Interviewer: The target is UPF0235 protein DEP26_05345, from the Parcubacteria group.

Target sequence: MILTLFVKPNARENAILEWVDKDTLKVSVKATPEKGKANKELIQFLSNEWNIPKSAIVITRGITAKIKQLTISNEYQKQLKQKHPS

Starting nanobody sequence: EVQLVESGGGLVQPGGSLRLSCAASGVTSSNYVMGWFRQAPGKGREFVATHLRSDLDGRTNYADSVKGRFTISRDNAGNSVYLQMNSLRAEDTAVYYCLFNDLFQDDPRKPSRYWGQGTQVTVSS

Backbone model:
Amino acid sequence: MILTLFVKPNARENAILEWVDKDTLKVSVKATPEKGKANKELIQFLSNEWNIPKSAIVITRGITAKIKQLTISNEYQKQLKQKHPS
Amino acid sequence: EVQLVESGGGLVQPGGSLRLSCAASGVTSSNYVMGWFRQAPGKGREFVATHLRSDLDGRTNYADSVKGRFTISRDNAGNSVYLQMNSLRAEDTAVYYCLFNDLFQDDPRKPSRYWGQGTQVTVSS
């Protein structure tokens, strides 16, 4: 499962701000824009939000960019569908 | 600021085709979603198709009810999107609204989502 994220660092809260379409979302993280900190906080936040292990979430493109591509392990796709019914 | 102009709606027989256009002006971002939602009488606005333009990649998404019949595309040089609608059915009758969503909008005084005024599509024999 592949998602495209726009990540807003240095925000007041960690949040999913908007699902723009089925596989595109805006997310905020509190961490500073230093690439290592924001990416770690993003993965931790999404792991908790979706109730999936951090290892199931891989940033596959845009590691240093505001727009990122994430790959989610297929075995957890049902849990994500419950968050976003079609 | 951002303004959307839809065109291409009309009356068509079942099985026919239409091509919708949406031209966006005032766009300052290279990272946005454009696309189409529709609203039939007495129903809520429903997703039809979207096109992601971004620095990483471009992607399209379709509602299951239109896959294989509708194709979304964009102007490589401009900020326009098109919806080619083939094999039209009565249930496709609706007002079609263009969407623009700026992924990089961070000014809290400005909206990130913009809608066109809509264009009517009527499929009837």

Designer: The structures here are modeled, and every effect on binding is a prediction rather than a measurement.

Interviewer: The first step is V33F, in the nanobody's CDR1, where valine rests against target V20. What happens?

Designer: Computed binding goes down, so the starting design remains the baseline. No reliable pose emerges, though the ring may be too bulky for this spot.

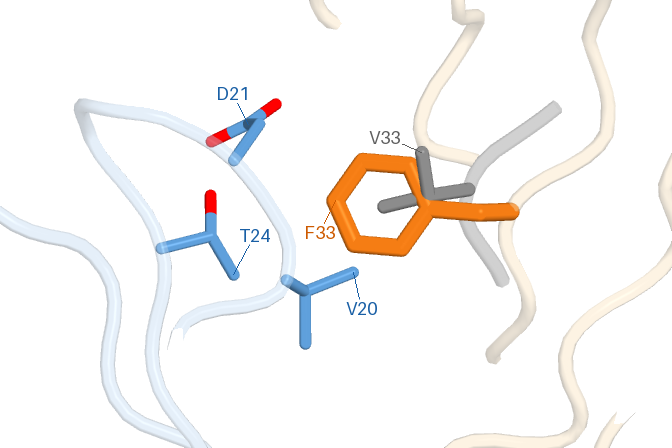
V33F near target V20, D21 and T24, with the old side chain gray, the new one orange and target residues blue. Only one of the repeated predictions is pictured each time, with dashes for its possible hydrogen bonds; the text goes by what most predictions agree on, which may be fewer bonds.

Interviewer: In CDR3, S112 hydrogen-bonds to target K26. What does S112G do?

Designer: Predicted binding holds about level, and serine stays. Glycine has no lasting contact with the target, which suggests that this hydrogen bond contributes little.

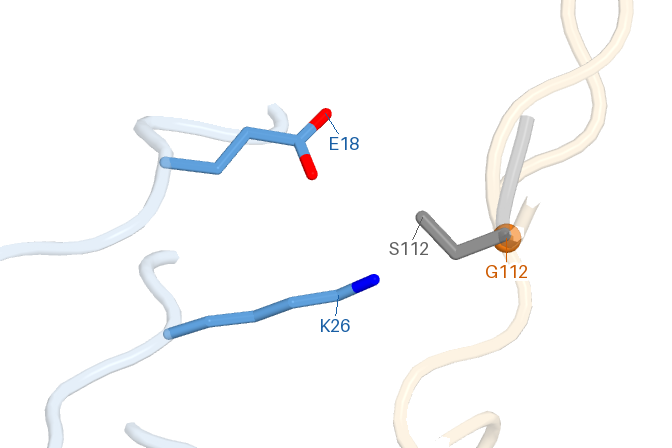
S112G with target E18 and K26.

Interviewer: The backbone of CDR3's D102 also hydrogen-bonds to target K26. How about D102P?

Designer: Computed binding hardly moves, so the mutation is dropped. Both this position and binder S112 lose their bonds to K26, while binder L52 gains contact with target F6. The losses may be minor, or offset by that gain.

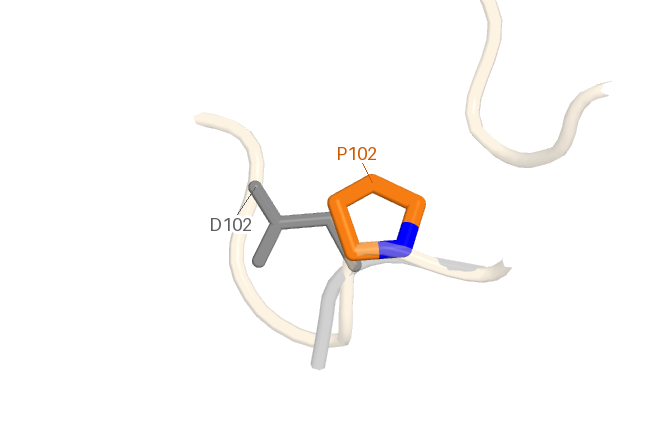
D102P, with no target residue near enough to draw.

Interviewer: Next door, L103 lies against target F6 and V20. What comes of L103G?

Designer: It is predicted to strengthen binding and becomes the baseline. Glycine only grazes target F6 and K26, but binder Y32 now meets target F6 and I67, and binder V33 also reaches F6. Although some contacts elsewhere disappear, removing leucine probably lets CDR1 settle onto this hydrophobic patch.

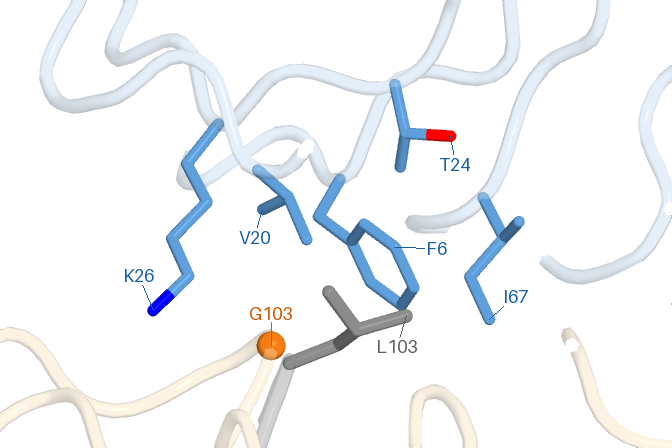
L103G with target F6, V20, K26 and I67.

Interviewer: And G103V, replacing that lightly touching glycine?

Designer: Computed binding drops, so glycine stays. Valine contacts target F6, V20 and K26, but binder Y32 and V33 lose their new packing. A side chain here seems to compete with CDR1 for the same surface.

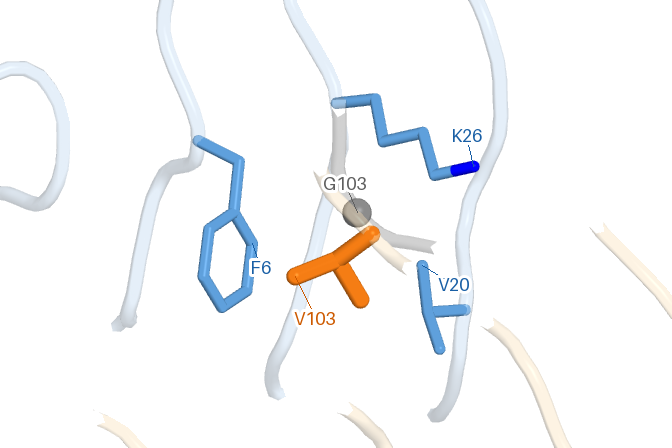
G103V with target F6, V20 and K26.

Interviewer: In the baseline, D106 in CDR3 lies against target K8 and forms a salt bridge with it. What about D106Q?

Designer: Predicted binding is essentially unchanged, and the baseline stands. Glutamine makes no persistent target contact. The bridge is probably worth little, as is common for charge pairs exposed to water.

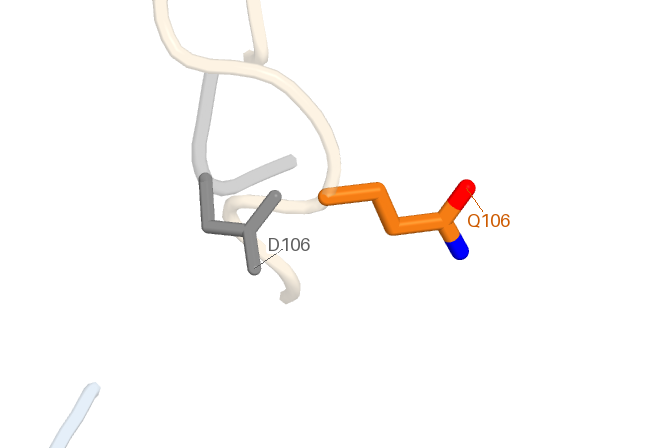
D106Q, with the old binder overlaid on the new pose and no target residue near enough to draw.

Interviewer: In CDR2, L52 sits against target T4. How does L52P fare?

Designer: Computed binding falls sharply, and leucine is retained. There is no trustworthy pose to inspect, but proline restricts the backbone and lacks an amide hydrogen, so it may distort CDR2.

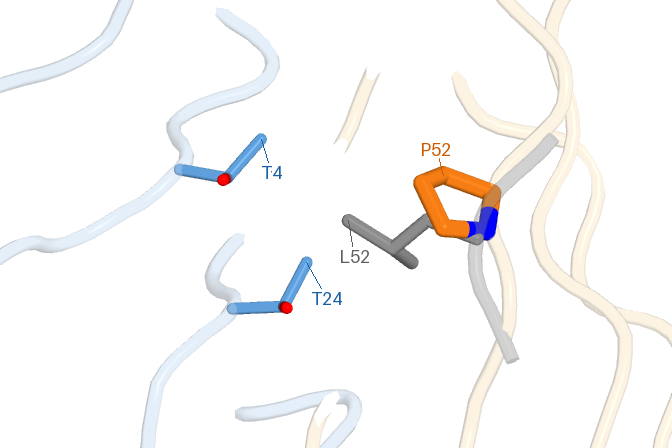
L52P with target T4 and T24.

Interviewer: What about L52Y, at that same contact with target T4?

Designer: This too is predicted to weaken binding greatly, and is discarded. The pose is again uncertain. With both proline and a large aromatic doing poorly, the site plausibly depends on leucine's size and shape.

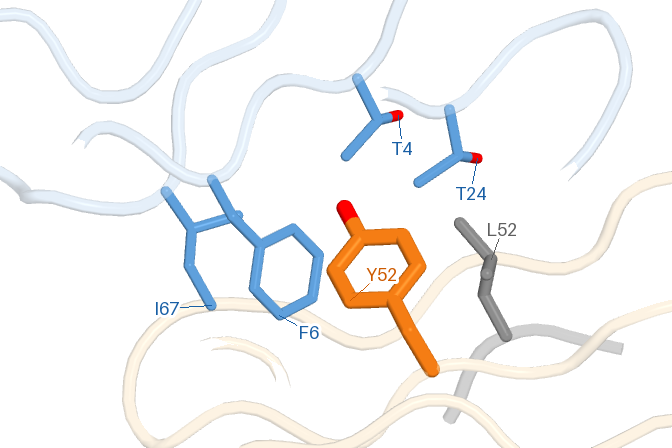
L52Y with target T4, F6, T24 and I67.

Interviewer: Back at the salt bridge to target K8, what does D106E do?

Designer: It makes no real difference to computed binding, so aspartate stays. Glutamate keeps the charge but loses the bridge, merely brushing target K66. That again suggests the bridge is dispensable.

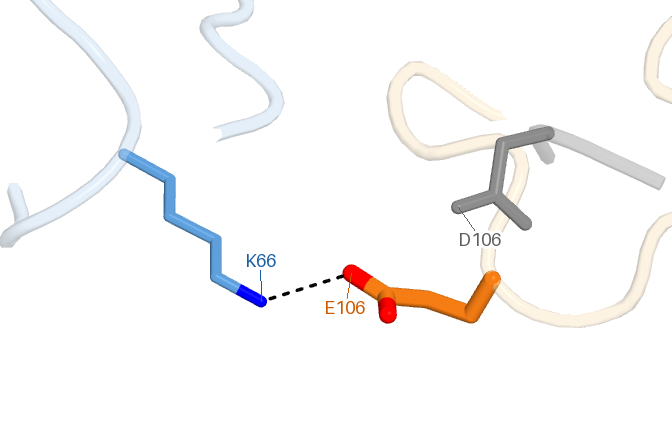
D106E near target K66, with the old binder overlaid on the new pose.

Interviewer: Y32 in CDR1 leans on target F6 and I67. What follows from Y32M?

Designer: Computed binding goes down, and tyrosine is kept. Methionine holds onto F6 but not I67. In CDR2, D57 also loses a salt bridge to target R61, and R59 its packing against target D23. The ring may help seat this baseline.

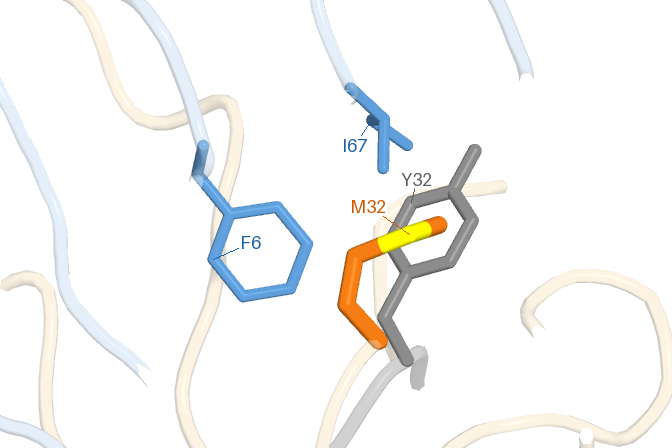
Y32M with target F6 and I67.

Interviewer: R113 in CDR3 rests against target E18 in a salt bridge. And R113Q?

Designer: The mutation is predicted to weaken binding, so arginine remains. Glutamine, shorter and neutral, scarcely reaches E18. This charge pair appears to matter more than the one with target K8.

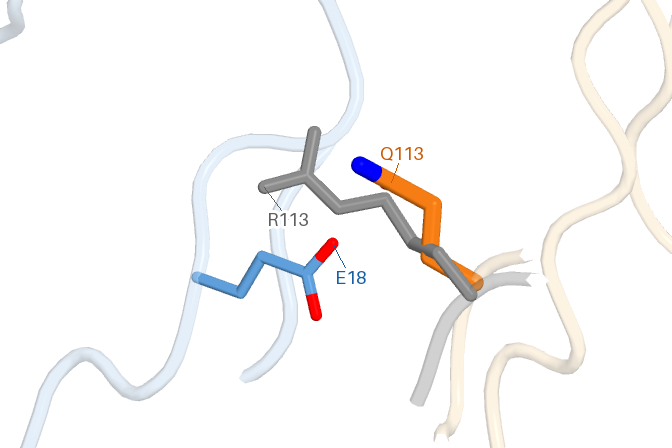
R113Q with target E18.

Interviewer: D57 in CDR2 has its salt bridge to target R61. What happens with D57I?

Designer: Computed binding goes up, and D57I joins L103G in the baseline. Isoleucine nestles against target R61, I67, K68 and Q69. Binder F47, L52 and R59 gain packing with target K22, F6 and I2, respectively, while binder Y32 loses its contacts. Arginine and lysine have long nonpolar stems, and covering those along with I67 likely outweighs the lost charge pair.

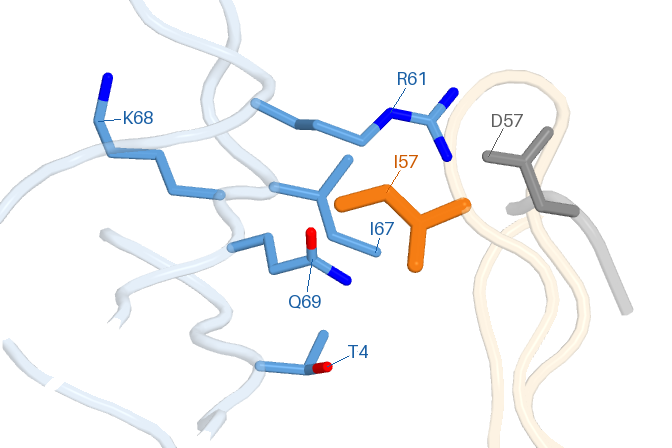
D57I with target T4, R61, I67, K68 and Q69, the old binder overlaid on the new pose.

Interviewer: Also in CDR2, S54 just skims target I67. How does S54M turn out?

Designer: There is a large drop in computed binding, so serine stays. Methionine contacts target I63 and I67, but binder I57 loses target I67 and K68, and binder R59 comes off target I2. The longer side chain may displace more useful packing.

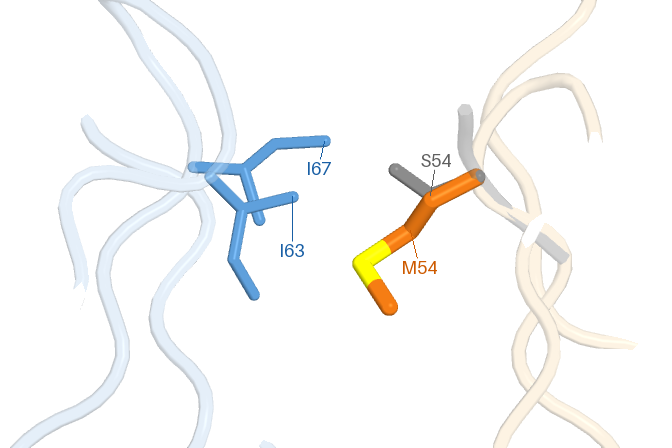
S54M with target I63 and I67.

Interviewer: G58 in CDR2 has no consistent contact with the target. What about G58I?

Designer: It is predicted to strengthen binding and enters the baseline. Isoleucine has no consistent target contact either, so direct packing doesn't explain the gain. Binder S54 now rests on target I67 and binder I57 reaches target T4, while the D106 bridge to target K8 disappears. A change in the shape or flexibility of CDR2 is one possible cause.

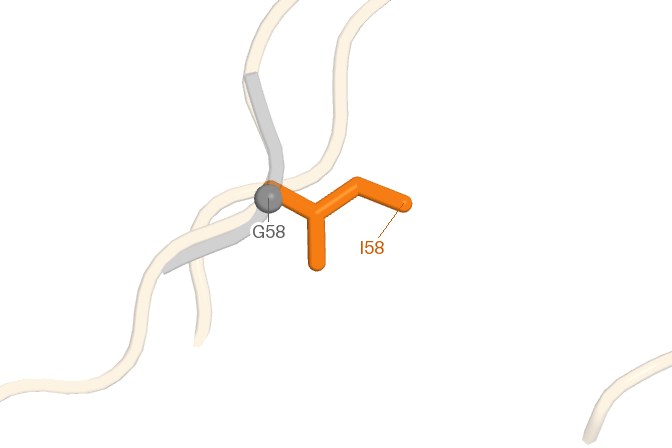
G58I, with no target residue near enough to draw.

Interviewer: G103 still only grazes target F6 and K26. What does G103L do in this baseline?

Designer: Computed binding goes down steeply, and glycine is kept. Leucine touches target F6, while binder V33 loses that residue, and binder S54 and I57 give up their newly gained contacts. As with valine, a side chain here appears to obstruct the other loops.

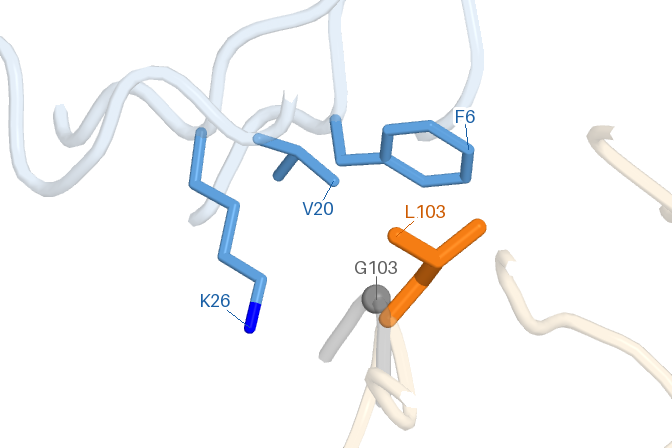
G103L with target F6, V20 and K26.

Interviewer: N101 in CDR3 hydrogen-bonds to target E18 and K26 and touches V20. What is the effect of N101D?

Designer: Weaker binding is predicted, so asparagine stays. Aspartate keeps the V20 contact and forms a salt bridge with K26, but puts negative charge beside E18. That repulsion probably outweighs the bridge, whereas a neutral amide can partner both residues.

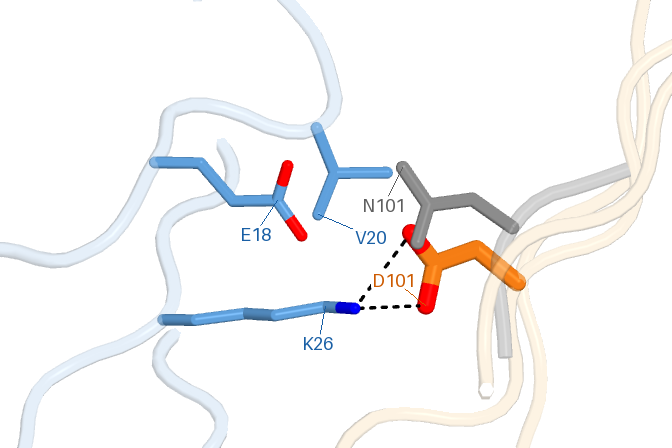
N101D with target E18, V20 and K26.

Interviewer: Which design comes out best overall?

Designer: The one carrying D57I, G58I and L103G. Its computed binding is far stronger than the start's, and its interface is modeled with confidence.

Final sequence: EVQLVESGGGLVQPGGSLRLSCAASGVTSSNYVMGWFRQAPGKGREFVATHLRSDLIIRTNYADSVKGRFTISRDNAGNSVYLQMNSLRAEDTAVYYCLFNDGFQDDPRKPSRYWGQGTQVTVSS

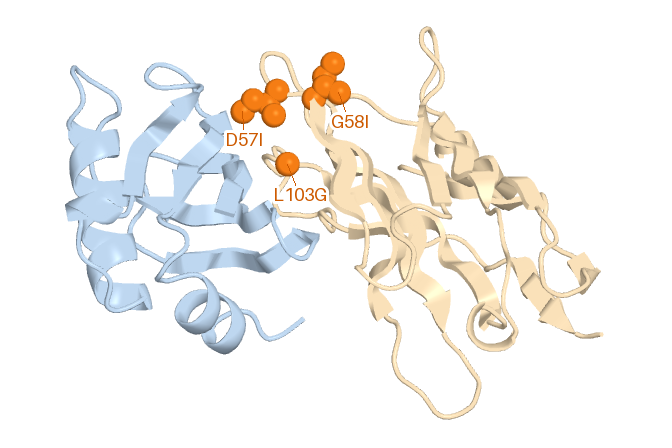
The whole final complex, with the target pale blue, the binder pale orange and side chains that differ from the start as orange spheres.

Interviewer: So what does this target want from a binder?

Designer: The predictions favor well-fitted nonpolar side chains over target T4, F6, V20 and I67, supplied by binder V33, L52, I57 and F104. They favor glycine at binder position 103, apparently to leave room for that packing, and isoleucine at 58, probably for an indirect effect on CDR2.

Around that patch, they favor a neutral amide at binder 101, between target E18 and K26, and arginine at binder 113 to pair with E18. Binder F47, T50, R59 and N61 engage the target stretch from D21 to D23, although no step tests them or F104. The polar contacts of binder D102, D106 and S112 look expendable.

On the binder, the predictions argue against added bulk at 33, 54 or 103, proline or tyrosine at 52, and negative charge at 101. Methionine at 32 is also disfavored, at least in the baseline where tyrosine reaches the target. A new contact seems to help only when it costs the rest of the interface less than it adds.